Biochemist: A lone phenylalanine is the only aromatic residue in this site on a cytotoxic translational repressor from a Hyphomicrobiales toxin-antitoxin system.

The target is: MSVELSLTSTFEKSIKKLPPDRQKGVKSKLSLFLQNPKTNSLRYRVLEPFDDIFIINGKGGDRIILKRISDKEYEVLDVGPHDNVYRRWNRRSLAPA

The starting antibody Fv is: VH: EVQLVQSGAEVKKPGASVKVSCKASGYTFTSVPIHWVRQAPGQGLEWMGRIYIWLGLPNYAQKFQGRVTMTRDTSISTAYMELSRLRSDDTAVYYCARRRMDYWGQGTLVTVSS VL: QSVLTQPPSVSEAPRQRVTISCSGSSSNIGYDDVHWYQQLPGKAPKLLIYYNNKRSAGVSDRFSGSKSGTSASLAISGLQSEDEADYYCAAWDKKTEENVFGGGTKLTVL

Structural biologist: That is Phe11, on a helix. Numbering runs sequentially along each chain, and residues not labelled heavy or light are the target's. All structures and binding effects here are computed, not measured.

Biochemist: The first step combines heavy T30H, L55E and L57W. The original residues hydrogen-bond to Glu12, lie against Lys27 and touch Ser31, respectively. What happens to binding?

Structural biologist: It is predicted to suffer badly. No reliable pose emerges, so there are no contacts to explain why. We keep the starting design.

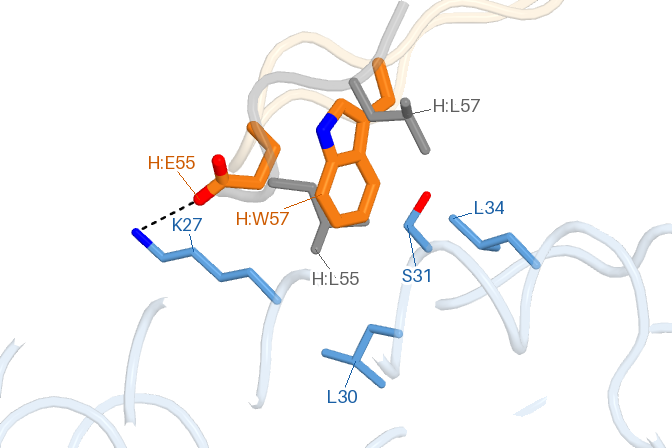
Heavy L55E and L57W near Lys27, Leu30, Ser31 and Leu34, with old side chains gray, new ones orange and target residues blue. Dashes in these pictures mark polar contacts in a single prediction; the text goes by what most predictions agree on, which may be fewer bonds.

Biochemist: Do heavy L55F and light D32E make association less stable? The leucine rests on Lys27, and the aspartate forms a salt bridge with Lys72.

Structural biologist: Yes, far less stable in the prediction. The placement is again uncertain. Both side chains grow, so crowding is possible, but neither can be singled out.

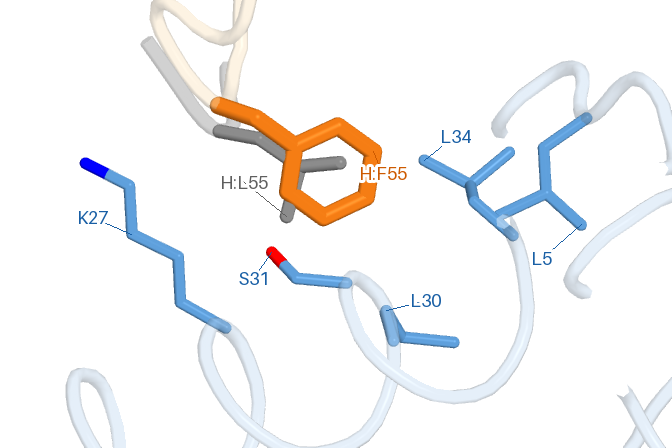
Heavy L55F near Lys27, Leu30 and Leu34.

Biochemist: Next are heavy G56D, where glycine has no steady contact, and light D32T, at that salt bridge. Beneficial, detrimental or neutral?

Structural biologist: Predicted beneficial, and both carry forward. Heavy Asp56 makes no lasting contact either. Light Thr32 only grazes Lys72, while light Tyr31 now packs against it. That packing may compensate for the bridge, though either mutation could supply the gain.

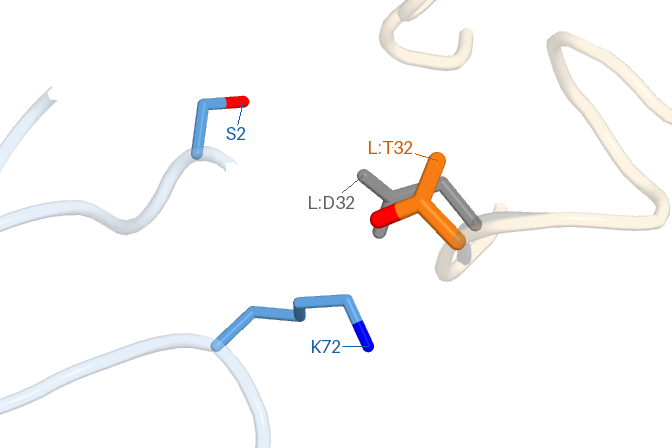
Light D32T near Ser2 and Lys72.

Biochemist: Heavy Trp54 nestles against Leu7, Phe11, Ile15 and Lys27. What does heavy W54Y do?

Structural biologist: It impairs predicted binding. Tyrosine meets the same four residues, so the contacts don't explain the loss. Perhaps its smaller ring covers this hydrophobic patch less fully.

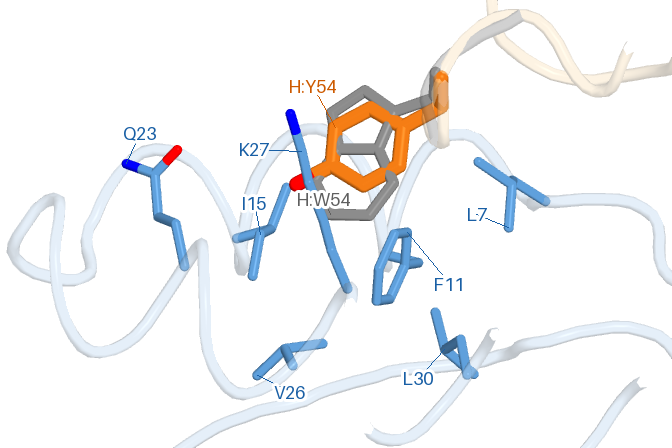
Heavy W54Y near Leu7, Phe11, Ile15 and Lys27.

Biochemist: Light Tyr51 touches Ser70 and Glu73 and hydrogen-bonds to the latter. Does light Y51H destabilize the complex?

Structural biologist: No, the modelled complex becomes more stable, making this the best design so far. Histidine keeps the same contacts. A compact polar ring may suit the acidic neighbour better, but that is inference.

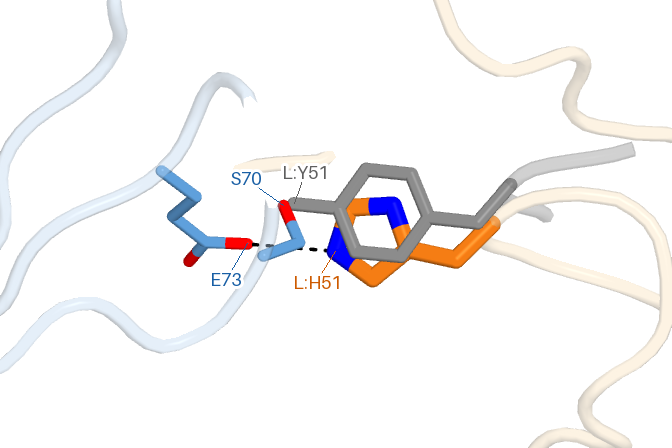
Light Y51H beside Ser70 and Glu73.

Biochemist: How would you label heavy T28Y and L55Y with light H51N? The threonine brushes Glu12, the leucine contacts Lys27 and Leu30, and the histidine bonds to Glu73.

Structural biologist: Strongly detrimental, as computed, with no dependable pose. Heavy position 55 is again involved, though its companions could be responsible.

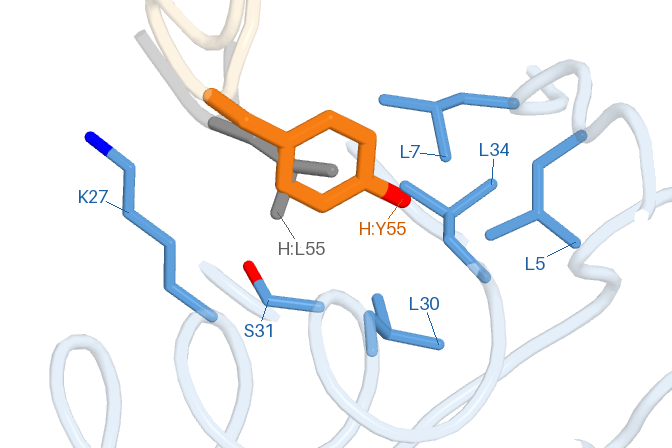
Heavy L55Y near Lys27, Leu30 and Leu34.

Biochemist: What about reverting with light T32D and H51Y? The threonine skims Lys72, and the histidine lies against Ser70 and Glu73.

Structural biologist: Predicted binding weakens. The Lys72 salt bridge returns and the Glu73 hydrogen bond survives, but packing by light Tyr31 and light position 51 is lost. The bridge apparently cannot make up for that, so threonine and histidine stay.

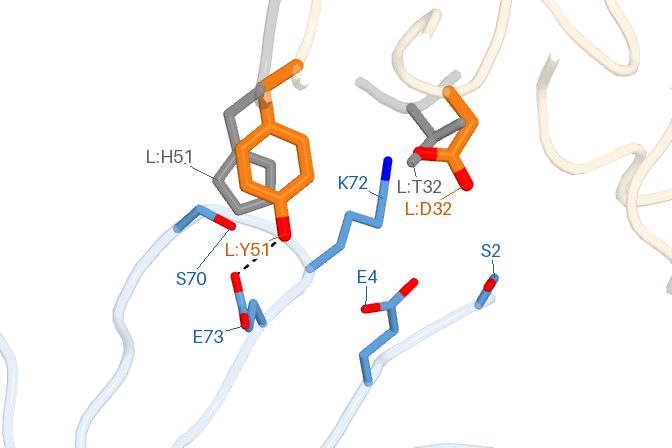
Light H51Y and T32D near Ser70, Lys72 and Glu73.

Biochemist: Heavy Thr28 hardly reaches Glu12. Does heavy T28S loosen the association?

Structural biologist: No, it is expected to tighten, and we keep the serine. It hydrogen-bonds to Glu12, perhaps because the hydroxyl turns toward the carboxylate more freely without threonine's methyl group.

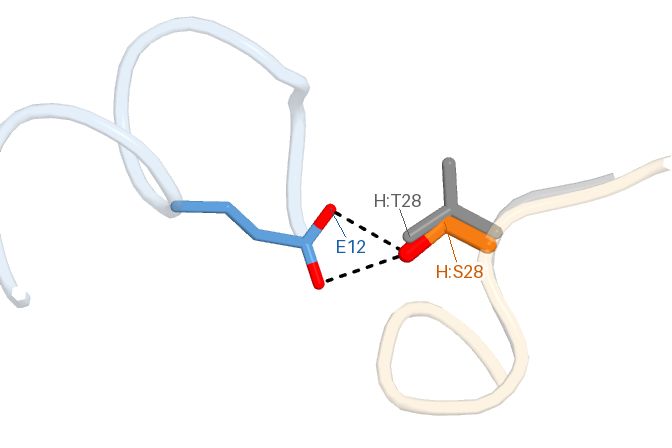
Heavy T28S beside Glu12.

Biochemist: Now heavy Y52F with W54Y. Heavy Tyr52 bonds to the Leu5 backbone and packs against Leu5 and Leu34, while the tryptophan covers the Phe11 patch. Your verdict?

Structural biologist: Detrimental in the prediction. Heavy Phe52 touches Glu4 and Leu34 but loses the bond. Heavy Tyr54 gives up Ile15, Val26 and a backbone hydrogen bond with Lys27. Heavy Pro33 and His35 pick up Glu4, seemingly too little compensation.

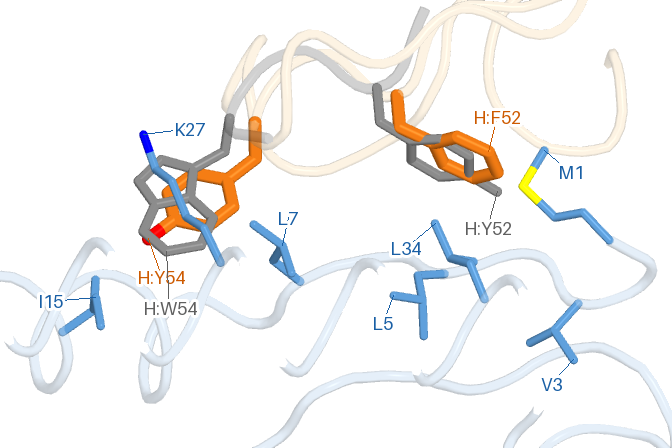
Heavy W54Y and Y52F near Leu5, Leu7, Ile15, Lys27 and Leu34.

Biochemist: And what does heavy Y52F do alone, at that contact with Leu5 and Leu34?

Structural biologist: It also impairs modelled binding. The ring still meets both leucines, adding Glu4, and heavy Pro33, His35 and Arg50 gain contacts. The missing hydroxyl is the likely cost, since phenylalanine cannot hydrogen-bond to the strand's backbone.

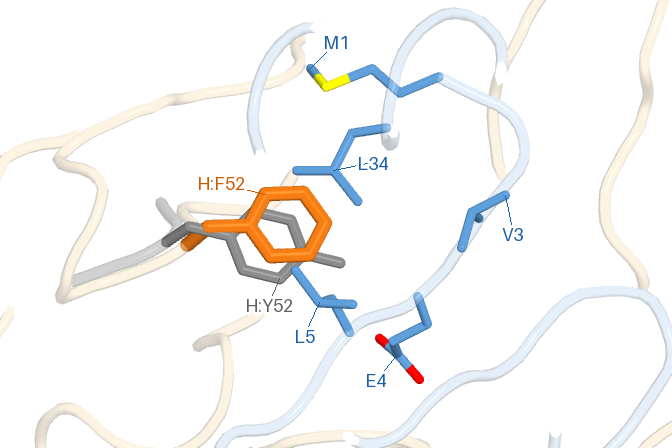
Heavy Y52F near Glu4, Leu5 and Leu34.

Biochemist: Heavy Ser31 packs against Leu7 and pairs with its backbone, heavy Tyr52 holds Leu5, and light Thr32 grazes Lys72. Is association less stable with heavy S31G and Y52A plus light T32D?

Structural biologist: Yes, by a large predicted margin. Glycine keeps only the backbone pairing, alanine scarcely reaches Leu34, and aspartate touches Lys72 without a salt bridge. Hydrogen bonds to Glu12 and Lys27 also disappear. Lost packing probably contributes, though the mutations can't be separated.

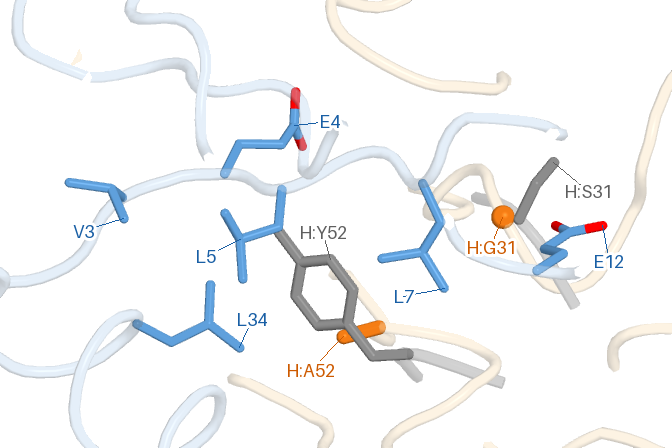
Heavy S31G and Y52A near Leu5, Leu7 and Leu34.

Biochemist: Classify heavy R50A, Y52M and R100D. The arginines form salt bridges with Glu4 and Glu73, respectively, and the tyrosine bonds to Leu5.

Structural biologist: Severely detrimental, by prediction. Both bridges and the tyrosine's bond vanish, as does light His51's bond to Glu73. Heavy Asp100 pairs with Lys72 but sits close to Glu4 and Glu73, where repulsion plausibly adds to the damage.

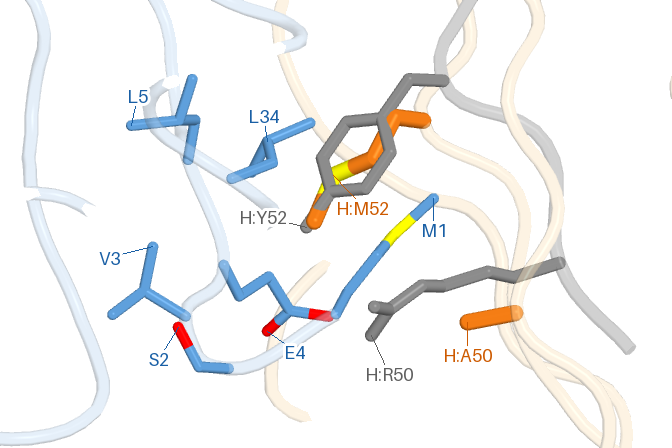
Heavy Y52M and R50A near Glu4, Leu5 and Leu34.

Biochemist: Heavy Ser28 hydrogen-bonds to Glu12. How does heavy S28G affect binding?

Structural biologist: Computed binding drops. Glycine has no steady contact with the target. Together with the threonine result, this suggests that a well-placed hydroxyl matters more than smallness alone.

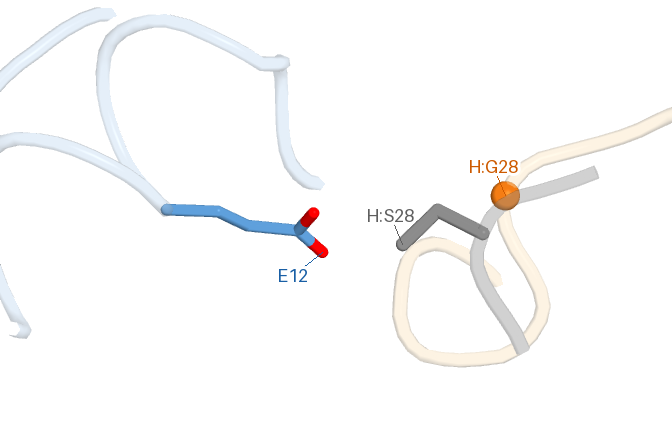
Heavy S28G beside Glu12.

Biochemist: Do heavy L55Y and light Y31D reduce stability? The present residues lean on Lys27 and Lys72, respectively.

Structural biologist: Yes, the prediction is much poorer, and no convincing pose forms. Each replacement of heavy Leu55 has gone this way, which suggests little tolerance there, but none comes alone.

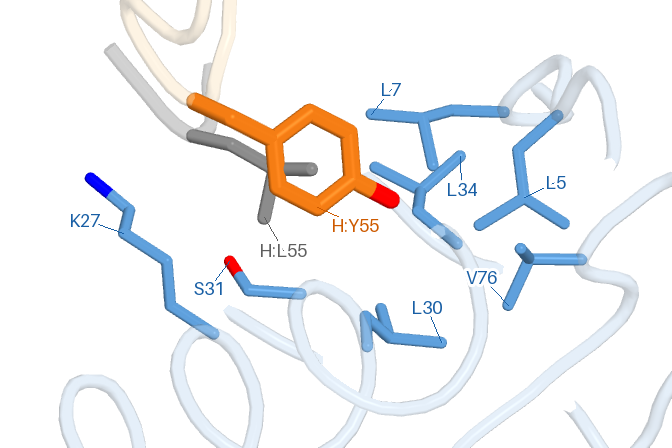
Heavy L55Y near Lys27, Leu30 and Leu34.

Biochemist: Take heavy T30E and W54Y with light E98A. The threonine bonds to Glu12, the tryptophan covers the Phe11 patch, and the glutamate has no regular partner. Which label fits?

Structural biologist: Beneficial, as modelled, and all three carry forward. Heavy Glu30 only brushes Leu7 and Glu12, heavy Tyr54 retains Leu7, Phe11 and Lys27, and light Ala98 has no steady contact. Heavy Pro33 and His35 engage Glu4, and heavy Arg50 bonds to the Met1 backbone, while heavy Tyr52 loses its Leu5 bond. The contacts offer no clear explanation. Since heavy W54Y alone is unfavorable earlier, the gain probably depends on its companions.

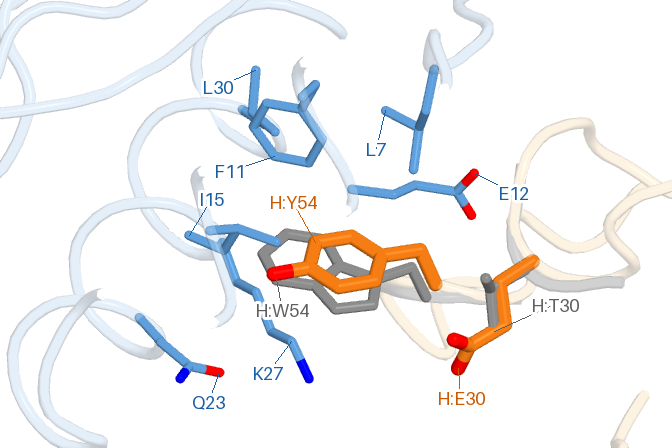
Heavy W54Y and T30E near Leu7, Phe11, Glu12 and Lys27.

Biochemist: What does heavy Y54S do, given that ring's contacts with Leu7, Phe11 and Lys27?

Structural biologist: It greatly impairs predicted binding. Serine loses Phe11 and just skims the other two. Heavy Ser28's bond to Glu12 and heavy Ser31's packing also go, despite some added bonds to the target's backbone. This patch seems to need a large ring.

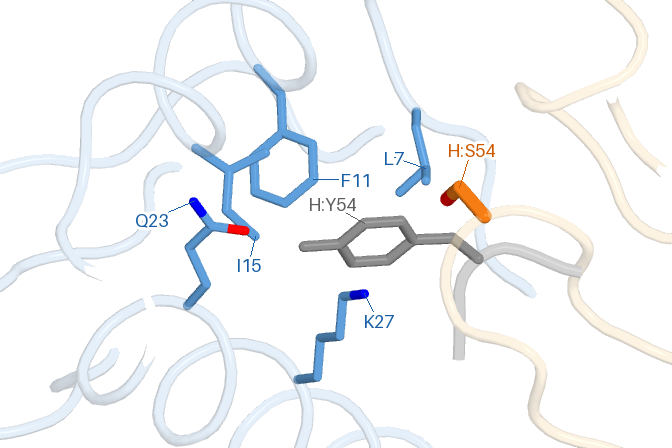
Heavy Y54S near Leu7, Phe11 and Lys27.

Biochemist: Heavy Arg100 forms a salt bridge with Glu73 and bonds through its backbone to Glu4. Does heavy R100H make association less stable?

Structural biologist: Yes, in the prediction. Histidine makes only glancing contact with either glutamate, and heavy Pro33 and His35 let go of Glu4. Being shorter and mostly uncharged, it probably cannot replace arginine's reach and charge.

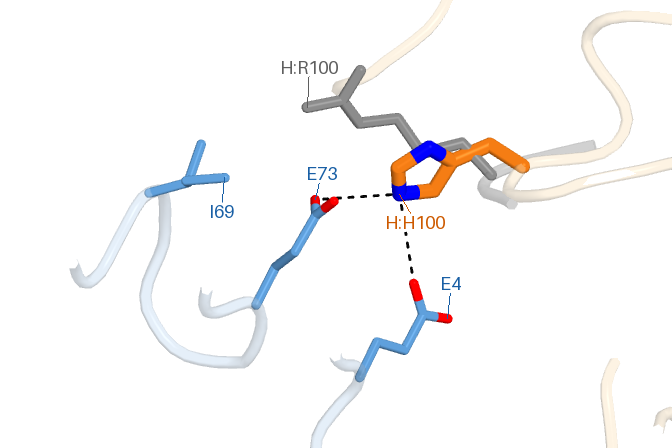
Heavy R100H near Glu4 and Glu73.

Biochemist: Which design is best overall?

Structural biologist: The one carrying heavy T28S, T30E, W54Y and G56D with light D32T, Y51H and E98A. It is predicted to bind far better than the start, with a confidently modelled interface.

Its sequence is: VH: EVQLVQSGAEVKKPGASVKVSCKASGYSFESVPIHWVRQAPGQGLEWMGRIYIYLDLPNYAQKFQGRVTMTRDTSISTAYMELSRLRSDDTAVYYCARRRMDYWGQGTLVTVSS VL: QSVLTQPPSVSEAPRQRVTISCSGSSSNIGYTDVHWYQQLPGKAPKLLIYHNNKRSAGVSDRFSGSKSGTSASLAISGLQSEDEADYYCAAWDKKTEANVFGGGTKLTVL

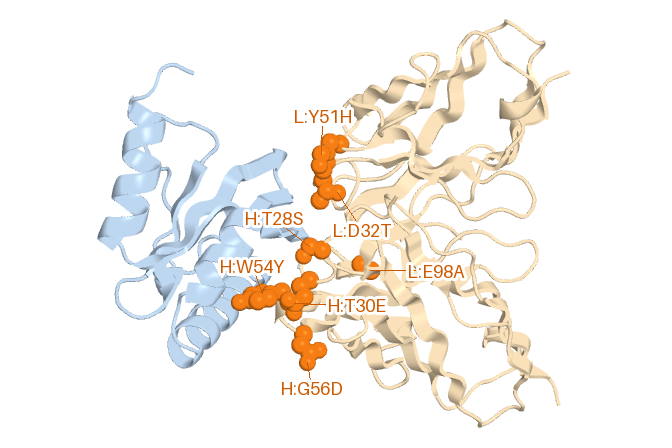
The final complex, with the target pale blue, the binder pale orange and side chains that differ from the start as orange spheres.

Biochemist: So what does this target want from a binder?

Structural biologist: The predictions favor a large aromatic at heavy 54, against Leu7, Phe11 and Lys27. Tryptophan wins the direct comparison, although tyrosine serves in the best combination. They also favor tyrosine at heavy 52, whose ring covers Leu5 and Leu34 and whose hydroxyl can reach the target's backbone, at Val3 in the final design. Heavy Ser31 pairs with the Leu7 backbone, and leucine remains the safest choice at heavy 55.

The acidic residues are best met by cations and hydrogen-bond donors: heavy Arg50 and His35 at Glu4, heavy Arg99 and Arg100 with light His51 at Glu73, and heavy Ser28 at Glu12. At Lys72, packing by light Tyr31 and Thr32 appears sufficient without a salt bridge.

The predictions argue against a small residue at heavy 54, removing the hydroxyl at heavy 28 or 52, and giving up the positive charge at heavy 100. More tentatively, they discourage aromatic or acidic replacements at heavy 55.